Scientist: The target is vitellogenin from the mussel *Dreissena polymorpha*, and the sequence may be only one domain of it.
Target sequence: MWQEDPNKVFTVRGKSVQNVKISSDSKECSIAAICVLPDRQVLVADNNNENIKLLDQQYQVVSHWNATTWPWAMCQISASEVAVTLENGYIHEVQFIKVNNRQLVTVKNLKLRHTCNGIACHEGDLYITADTALFKYTLNGKQVSKMYEDTSDSYTGLCKNDIILISSG
The starting binder is a nanobody.
Starting binder sequence: QVQLQESGGGLVQPGGSLRLSCAASGTILKFRIMGWYRQAPGKERELVASINNGHSAYYAESVEGRFTISRDNVKNTLYLQMNSLKPEDTAMYYCRDINYRSWGQGTQVTVSS

Predicted complex (target, then binder):
């Protein structure tokens, strides 16, 4: 009788480490998010130094953008545009930035009336998590709905660690 | 189950110092954006200071230069060092993850001659 090998393990192939520190960084880098663009450039959110770094296809830092506070999560809006959550307990913002000629350019900024942990973009809408709540916004910043809220007083960690997976069906 | 216990408040004269502590269980503070908040009589709660998971800190304008937020990862404890205290710093002080909805009992700080 044949049986599958119960000990087969899939492993990560390859490992590399890249130092993304730039001369203007005054603190240890603390990377909160990474976004790989279709052209294989990479955006890296450095929470501690309050910036976004643009890496080329050889993972060299070629540009950066200074945020108003701590960047937290990113999602891709288009081939060259991302949205970044900025959050410190007082500031609650979503910043849109675009890559143009290996430079980071601001597009627009949304100010929210709630905390913003995670973010995803699906079919032209933004989905933003705030602890146990999920909010839907248009790309122009209009709140469409509060789609979910768990009012239980619990630190489950689910919303803090969740990647928003939205299926349109 | 997460529990946060504030302590270290008391009565102090203007210009004095206090160090507030926030002992945590059921969560690991170094993975959280933690904040100290205060509520003076008749006022809304306000964020006084916050600290990210990489040691960067934010301070309200009214306390910058006088207060220092810090975290001891070994003791899983959050601190607020308060120097050059003023009567307007009189409030109930609370520690919290910035995403929390509920509040603990807090610790009272009273600054008066």
């Amino acid at each position: 009788m044949w049986q599958e090998d119960p000990n087969k393990v899939f492993t990560v192939r390859g490992k590399s480490v890249q130092n993304v520190k730039i001369s203007s960084d005054s603190k240890e880098c603390s990377i909160a998010a990474i976004c790989v663009l279709p052209d294989r450039q990479v955006l890296v959110a450095d929470n501690n130094n309050e910036n976004i770094k643009l890496l080329d296809q050889q993972y060299q830092v070629v540009s950066h953008w200074n945020a108003t506070t701590w960047p937290w999560a990113m999602c891709q809006i288009s081939a060259s545009e991302v949205a970044v959550t900025l959050e410190n307990g007082y500031i609650h913002e979503v910043q849109f930035i675009k890559v143009n000629n290996r430079q980071l350019v601001t597009v627009k900024n949304l100010k929210l009336r709630h905390t913003c942990n995670g973010i995803a973009c699906h079919e032209g809408d933004l989905y933003i998590t705030a602890d146990t709540a999920l909010f839907k916004y248009t790309l122009n910043g209009k709140q469409v709905s509060k789609m979910y809220e768990d009012t239980s007083d619990s630190y489950t960690g689910l919303c803090k660690n969740d990647i928003i997976l939205i299926s349109s069906g | 189950q997460v529990q946060l216990q504030e302590s270290g408040g008391g009565l102090v004269q203007p210009g004095g110092s206090l160090r507030l502590s926030c002992a945590a269980s059921g969560t690991i503070l170094k993975f959280r954006i933690m904040g100290w908040y205060r509520q003076a009589p008749g006022k809304e709660r306000e964020l006084v200071a916050s600290i990210n998971n990489g040691h960067s800190a934010y301070y309200a304008e009214s306390v910058e230069g006088r207060f220092t937020i810090s975290r001891d990862n070994v003791k899983n404890t959050l601190y607020l060092q308060m120097n050059s205290l003023k009567p307007e710093d009189t409030a109930m002080y609370y520690c919290r993850d910035i995403n929390y909805r509920s509040w603990g009992q807090g610790t009272q700080v009273t600054v008066s001659s």
The structures and binding effects we discuss are computed from structural models; none of them has been measured.

Scientist: The first mutant is Y58E/R96E/I98R, with residues counted sequentially along each chain. In the binder's CDR2, Tyr58 lies against the target's Trp70, Asn88 and Tyr90. In CDR3, Ile98 rests on the target's Glu87 and Gly89, while Arg96 has no lasting contact. What happens?

Colleague: The predicted effect is strongly negative, so the starting design remains the incumbent. The model settles on no reliable placement for any of the three new side chains. One possible reason is that I98R puts a charge where a greasy side chain had been resting, but the three replacements can't be separated.

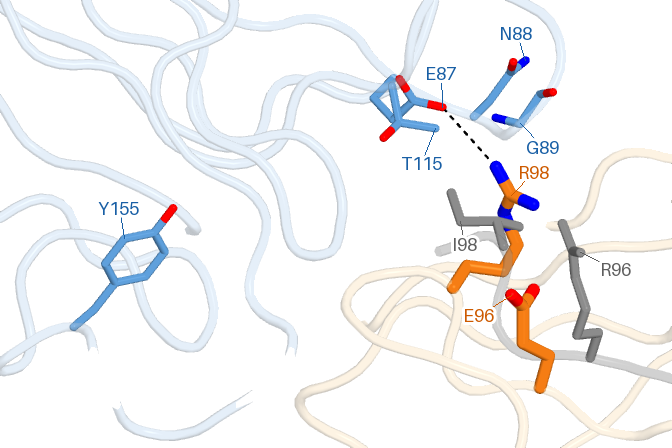
Close-up of I98R and R96E, with the old side chains in gray, the new ones in orange and the target's Glu87, Asn88, Gly89, Thr115 and Tyr155 in blue. Here and below, any dashes link polar atoms that lie close in one sampled model; the text goes by what most predictions agree on, which may be fewer bonds.

Scientist: Next is Y58R alone. The same CDR2 tyrosine, lying against the target's Trp70, Asn88 and Tyr90, becomes arginine.

Colleague: Here the predicted effect is positive, and Y58R becomes the incumbent. Arg58 still lies against all three of those target residues, and it adds a salt bridge to the target's Glu50 and an H-bond to Thr69. The likely reason is charge: a positive side chain now sits opposite a negative one. Nearby, the binder's Arg32 also comes to rest on the target's Tyr155.

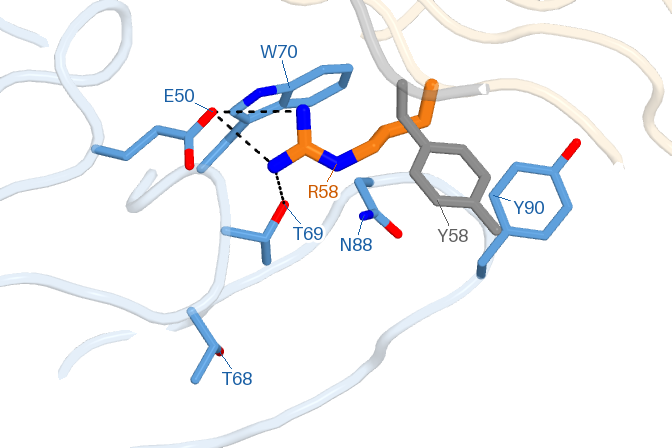
Close-up of Y58R with the target's Glu50, Thr68, Thr69, Trp70, Asn88 and Tyr90.

Scientist: On that incumbent, consider I33F/R58L/R101T. Ile33, in CDR1, sits against the target's Trp70, Trp72 and Glu87. Arg58 has the contacts you just described. Arg101, in CDR3, lies against the target's Asp131 and Thr151 and H-bonds to the backbone of Asp150 and Thr151.

Colleague: The predicted effect is negative, and the incumbent stays. Phe33 keeps its neighbors and adds Asn88. Leu58 still touches Trp70 and Asn88 but has no charge to offer Glu50, and Thr101 reaches only Asp131 and Thr132. Losing the salt bridge is a plausible contributor, though the mutant doesn't isolate it.

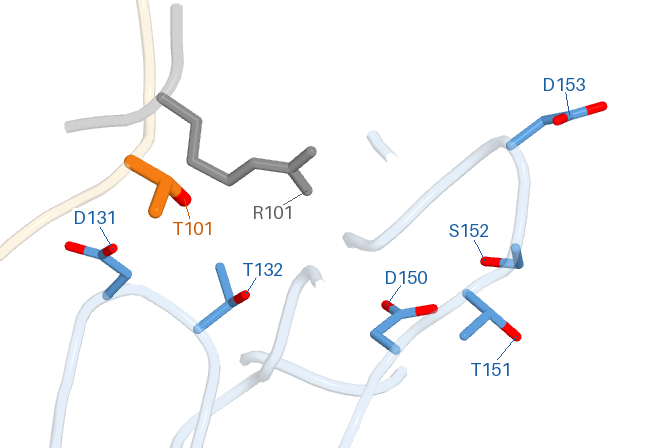
Close-up of R101T with the target's Asp131, Thr132, Asp150, Thr151, Ser152 and Asp153.

Scientist: What about G54N? Gly54 is in CDR2 and only grazes the target's Asn48.

Colleague: This replacement has a negative predicted effect and isn't carried forward. That is surprising at the site itself, since Asn54 H-bonds to the target's Ser30 and rests on Asn48. Elsewhere, the binder's Asp97 loses Tyr155 and Arg101 loses its H-bond to the backbone of Asp150. Those losses may outweigh the local gain.

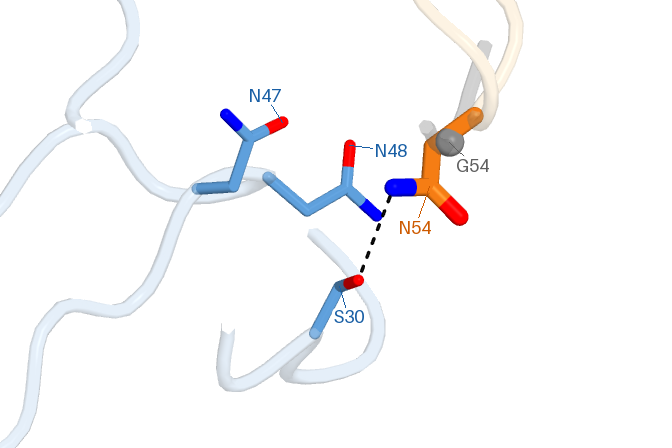
Close-up of G54N with the target's Ser30, Asn47 and Asn48.

Scientist: Now R32E, a charge reversal in CDR1. Arg32 rests on the target's Tyr155.

Colleague: The predicted effect is neutral, so the incumbent stays. Glu32 leaves Tyr155 and lies against the target's Trp72 instead. Arg58 loses its H-bond to Thr69, and Asn53 and Asp97 each lose a contact. Since reversing the charge changes so little, the charge at position 32 probably isn't critical here.

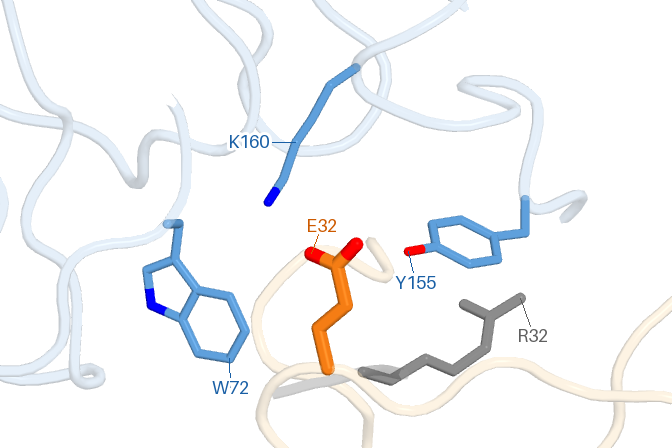
Close-up of R32E with the target's Trp72, Tyr155 and Lys160.

Scientist: S50K/N99F/R101T is next. Ser50, in CDR2, lies against the target's Trp70 and H-bonds to the backbone of Asn88. Asn99, in CDR3, H-bonds to Thr115. Arg101 still has its contacts with Asp131, Asp150 and Thr151.

Colleague: It comes out strongly negative in predicted effect, and the incumbent is unchanged. None of the three new side chains gets a dependable position in the model, so there are no contacts to interpret. Lysine is much longer than serine and may not fit at position 50, but either of the other replacements could also be involved.

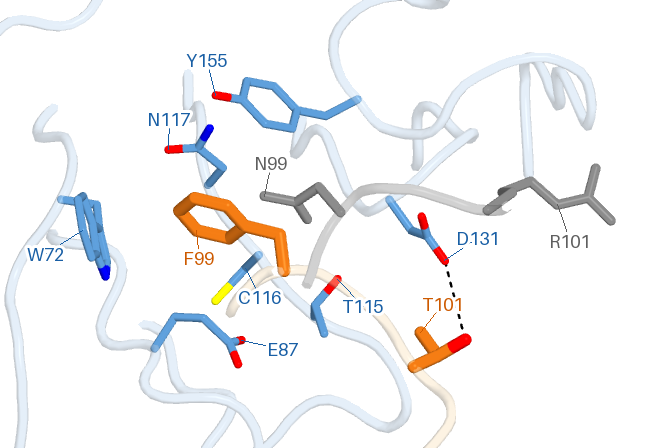
Close-up of N99F and R101T with the target's Trp72, Glu87, Thr115, Cys116, Asn117, Asp131 and Tyr155.

Scientist: Then S50Q/N99Y/Y100H. Ser50 and Asn99 start from the contacts I just gave, and Tyr100, in CDR3, lies against the target's Ser154 and Tyr155.

Colleague: Again the predicted effect is strongly negative, and the mutant is dropped. Gln50 keeps both of the serine's contacts. Tyr99 rests on Thr115 and Asp131 and H-bonds to Asn117, but His100 has no lasting hold on the target. In the framework, Leu47 loses its contact with Gly89 and its backbone H-bond to Tyr90. These losses fit the direction of the result, but they don't show which replacement is responsible.

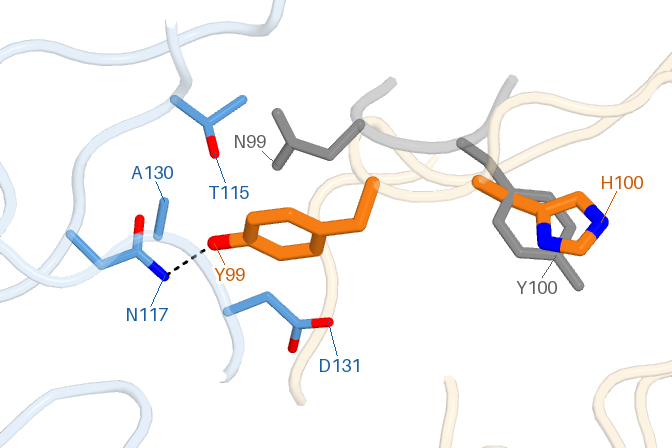
Close-up of N99Y and Y100H, with the old binder laid onto the new pose and the target's Thr115, Asn117, Ala130 and Asp131 drawn.

Scientist: How about F31R/G54I/S102T? Phe31, in CDR1, has no lasting target contact. Gly54 grazes Asn48, and Ser102, in CDR3, grazes the target's Asp153.

Colleague: The predicted effect is strongly negative, so the incumbent holds. Ile54 does rest on Asn48, while Arg31 and Thr102 find nothing stable. Three binder residues, Arg32, Asp97 and Tyr100, lose Tyr155. A greasy isoleucine is a poor match for a polar asparagine, which may contribute, but the contacts don't explain so large a drop.

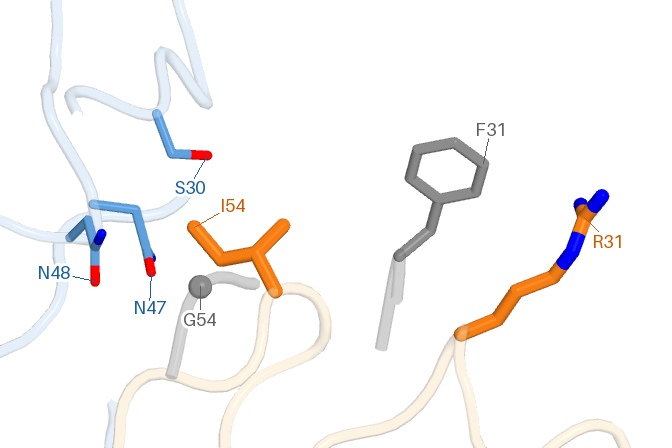
Close-up of G54I and F31R with the target's Ser30, Asn47 and Asn48.

Scientist: Back to CDR1 with R32Q, which removes the charge. Arg32 is still resting on Tyr155.

Colleague: This one is neutral in predicted effect and isn't adopted. Gln32 H-bonds to the target's Tyr155, while Arg101 loses its H-bond to the backbone of Asp150. One polar contact appears as another goes, which may be why little changes.

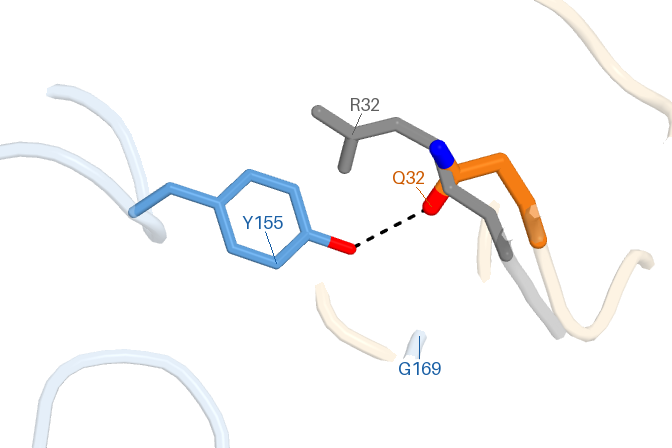
Close-up of R32Q with the target's Tyr155 and Gly169.

Scientist: Now R101S on its own. Arg101 lies against Asp131 and Thr151 and H-bonds to the backbone of Asp150 and Thr151.

Colleague: The predicted effect is positive, and R101S joins Y58R in the incumbent. Ser101 makes a backbone H-bond to Asp131, and the neighboring Asn99 gains a backbone-to-backbone H-bond with the same target residue. Yet Arg32 and Asp97 lose Tyr155, and Arg58 loses Thr69. With losses on that scale, the contact list doesn't really explain the gain.

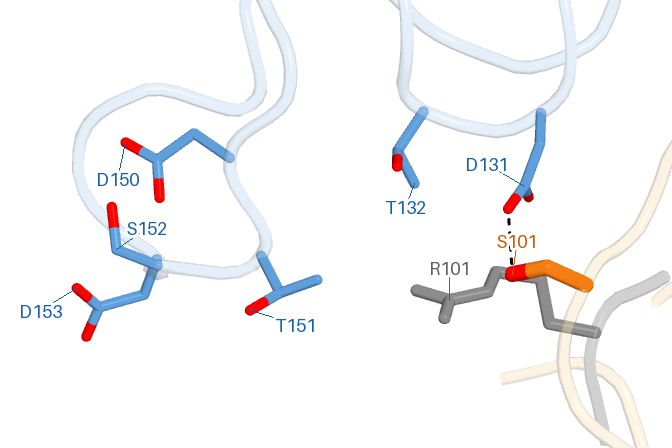
Close-up of R101S with the target's Asp131, Thr132, Asp150, Thr151, Ser152 and Asp153.

Scientist: A57T adds a little bulk and a hydroxyl in CDR2. Ala57 only grazes the target's Trp70.

Colleague: The predicted effect is negative, and the incumbent stays. Thr57 grazes Trp70 just as alanine did. Gly54 and Ser56 even gain H-bonds to Asn48, so the contacts offer no explanation.

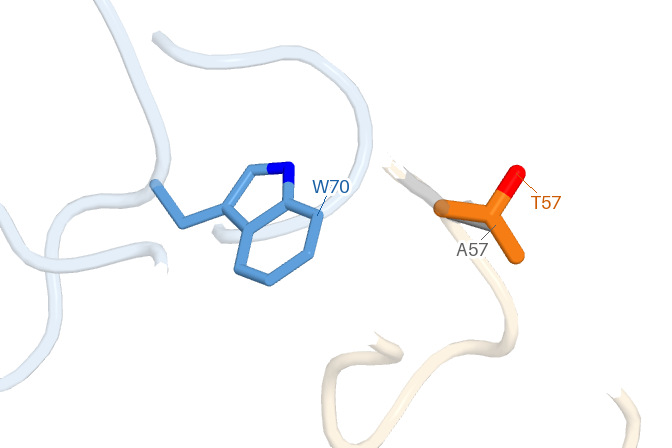
Close-up of A57T with the target's Trp70.

Scientist: Next, F31L/S50Y/S101G. Phe31 has no lasting contact. Ser50 touches Trp70 and H-bonds to the backbone of Asn88, and Ser101 has its backbone H-bond to Asp131.

Colleague: A strongly negative predicted effect, so nothing is carried forward. The model can't place any of the three replacements with confidence. Tyrosine is far bulkier than serine and may not fit at position 50, though that remains a guess while the three come together.

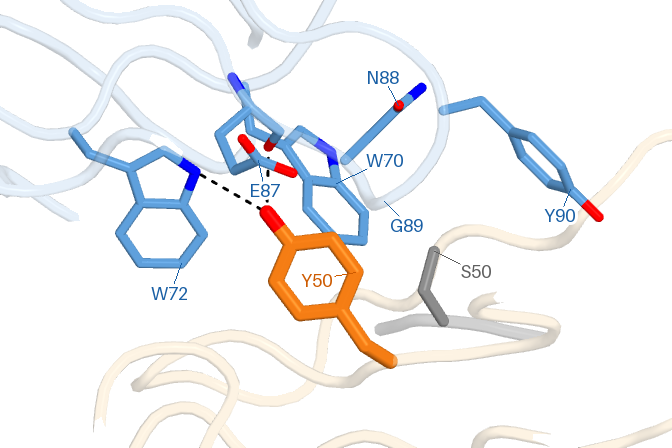
Close-up of S50Y with the target's Trp70, Trp72, Glu87, Asn88, Gly89 and Tyr90.

Scientist: And F31I/R32K/N99F? Phe31 is still without a lasting contact, and Arg32 now only grazes Trp72. Asn99 H-bonds to Thr115, rests on Asn117 and shares the backbone H-bond with Asp131.

Colleague: The predicted effect is positive, and all three replacements enter the incumbent. Phe99 spreads over the target's Glu87, Thr115, Cys116 and Asn117, and keeps the backbone H-bond with Asp131. Lys32 lies against Trp72 and H-bonds to Asn117, while Ile31 still has no lasting contact. The larger side chain at position 99 probably helps by covering more surface, but its share can't be separated from that of Lys32.

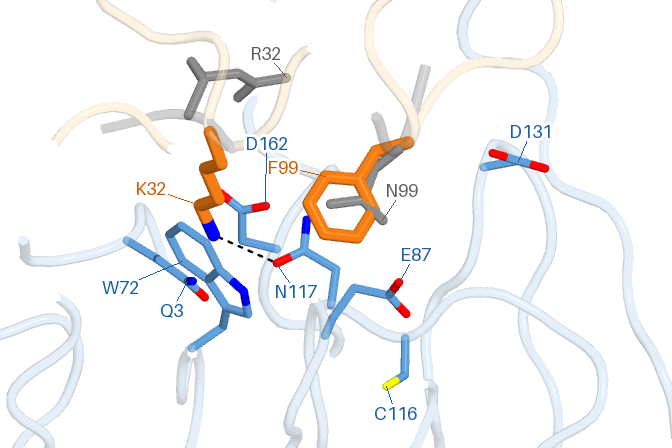
Close-up of N99F and R32K with the target's Gln3, Trp72, Glu87, Cys116, Asn117, Asp131 and Asp162.

Scientist: G54N again, now on this incumbent. Gly54 still only grazes Asn48.

Colleague: In this setting the predicted effect is neutral, and the incumbent keeps its glycine. Asn54 H-bonds to the target's Ser30 and Asn47 and rests on Asn48, but the binder's Ser56 loses its H-bond to Lys27. The gain and the loss may roughly cancel.

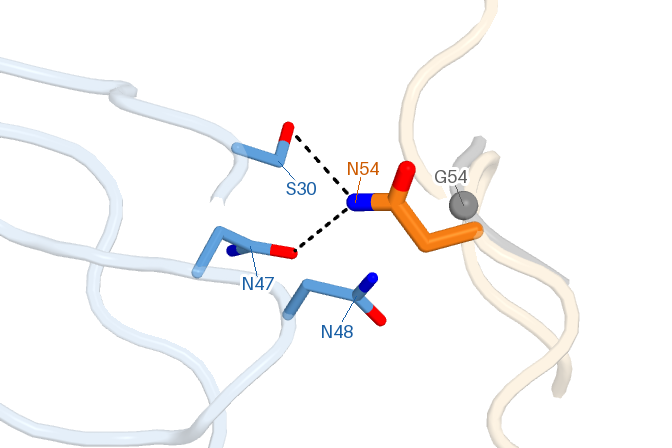
Close-up of G54N in the newer incumbent with the target's Ser30, Asn47 and Asn48.

Scientist: Then G54N/S56N/Y100S. Ser56, in CDR2, H-bonds to Lys27 and Trp70 and lies against Trp70. Tyr100 now only grazes Asp131 and Thr151.

Colleague: The predicted effect is positive, and this mutant becomes the incumbent. Asn54 makes the same contacts as before. Asn56 H-bonds to both Lys27 and Asn48 and stays against Trp70, while Ser100 merely grazes Asp131. Asparagine's polar side chain probably suits this polar edge of the target. G54N alone is neutral on the same background, so the gain depends on S56N, Y100S or the combination.

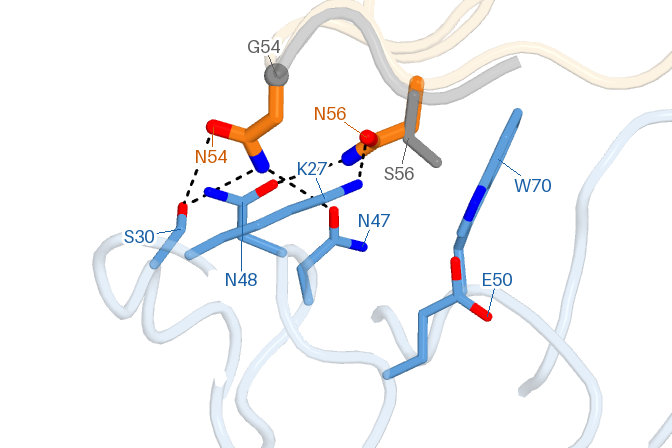
Close-up of S56N and G54N with the target's Lys27, Ser30, Asn47, Asn48, Glu50 and Trp70.

Scientist: On that, N52V/I98S/S100H. Asn52, in CDR2, lies against Trp70 and Trp72. Ile98 rests on Glu87, and Ser100 grazes Asp131.

Colleague: The predicted effect is strongly negative, and the incumbent stays. No new side chain has a trustworthy position. I98S gives up greasy bulk in CDR3, which may matter, but the mutant doesn't single it out.

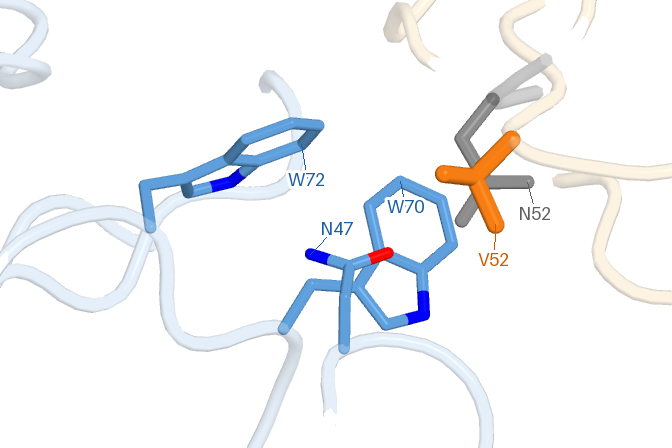
Close-up of N52V with the target's Asn47, Trp70 and Trp72.

Scientist: I51R/N56Q/R58G stays within CDR2. Ile51 grazes Trp70. Asn56 H-bonds to Lys27 and Asn48 and lies against Trp70. Arg58 has its salt bridge to Glu50 and rests on Trp70, Asn88 and Tyr90.

Colleague: Strongly negative is the predicted effect, so it is set aside. Gln56 finds new partners, with H-bonds to Glu50 and the backbone of Asn48, and Arg51 still only grazes Trp70. Gly58 has no side chain to reach Glu50 and just brushes Trp70 and Tyr90. Losing that charge pairing is the likeliest cause, though not an isolated one.

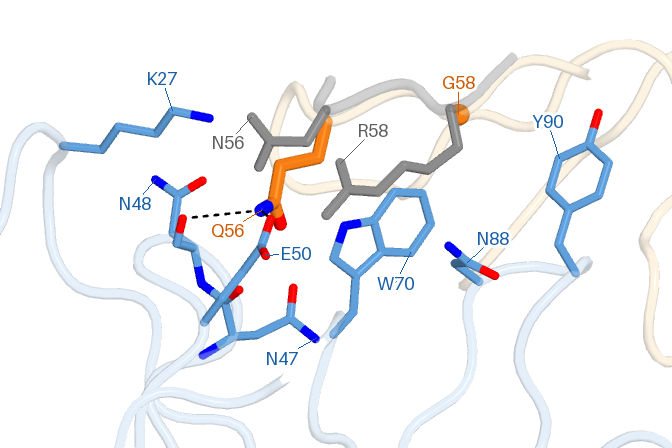
Close-up of N56Q and R58G with the target's Lys27, Asn47, Asn48, Glu50, Trp70, Asn88 and Tyr90.

Scientist: And S101E? Ser101 H-bonds to Asp131 through both its backbone and its side chain.

Colleague: The predicted effect is neutral, and serine stays. Glu101 keeps the backbone H-bond but brings a negative charge close to the target's negative Asp131. The retained backbone contact may offset that mismatch.

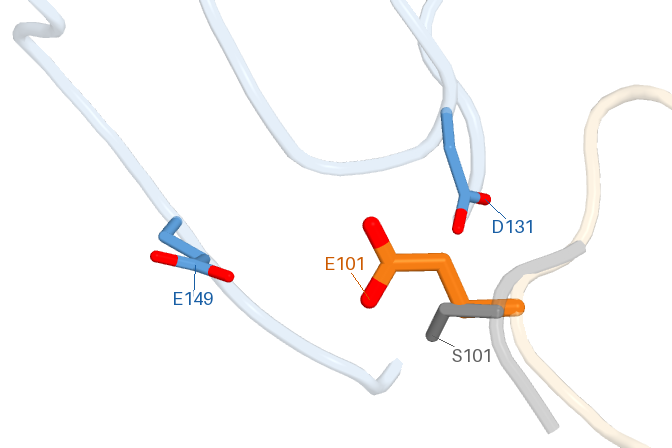
Close-up of S101E with the target's Asp131 and Glu149.

Scientist: So which design is the overall best, and how does it compare with the start?

Colleague: It is the G54N/S56N/Y100S mutant, which also carries Y58R, R101S and F31I/R32K/N99F. Relative to the starting design, its predicted effect is strongly positive.
Final binder sequence: QVQLQESGGGLVQPGGSLRLSCAASGTILKIKIMGWYRQAPGKERELVASINNNHNARYAESVEGRFTISRDNVKNTLYLQMNSLKPEDTAMYYCRDIFSSSWGQGTQVTVSS

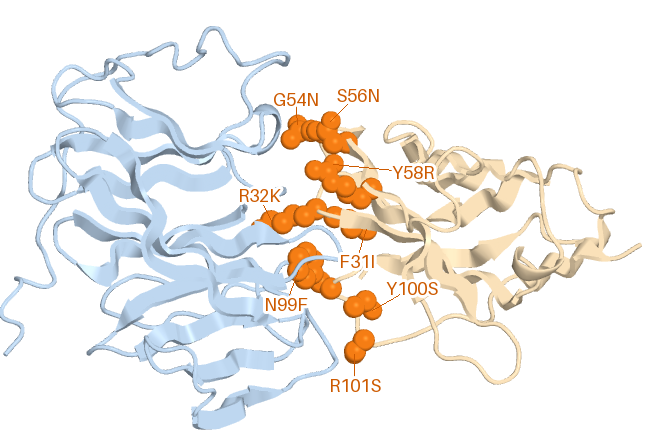
The whole final complex, with the target in pale blue, the binder in pale orange and the side chains that differ from the start as orange spheres.

Scientist: What does this target want from a binder?

Colleague: The predictions favor a positive, long side chain at position 58, where arginine pairs with Glu50 and lies along Trp70, Asn88 and Tyr90. Y58R is the clearest lesson because it was tested alone; glutamate, leucine and glycine there all appear in mutants that do worse.

Around the target's tryptophans, Ile33 and Asn52 are worth keeping, although their replacements were only tried in groups. Ile98 looks best left greasy, since arginine and serine both appear in strongly negative mutants. Ser50 looks best left small: lysine, glutamine and tyrosine all fare badly there, again in company.

At 99, a broad aromatic phenylalanine can cover the surface around Thr115 and Asn117, but it depends on context, as N99F also appears in a failed mutant. At 54 and 56, asparagines suit the polar stretch of Lys27, Ser30, Asn47 and Asn48, yet G54N alone is never positive. Position 101 favors serine over arginine and tolerates glutamate. Position 32 is forgiving, and Ala57 is better not enlarged to threonine.

Scientist: And the framework?

Colleague: Leu47, Val48 and Ala60 make backbone H-bonds to Tyr90, so the predictions favor a pose that preserves them. Whether any of these designs really binds is still unknown.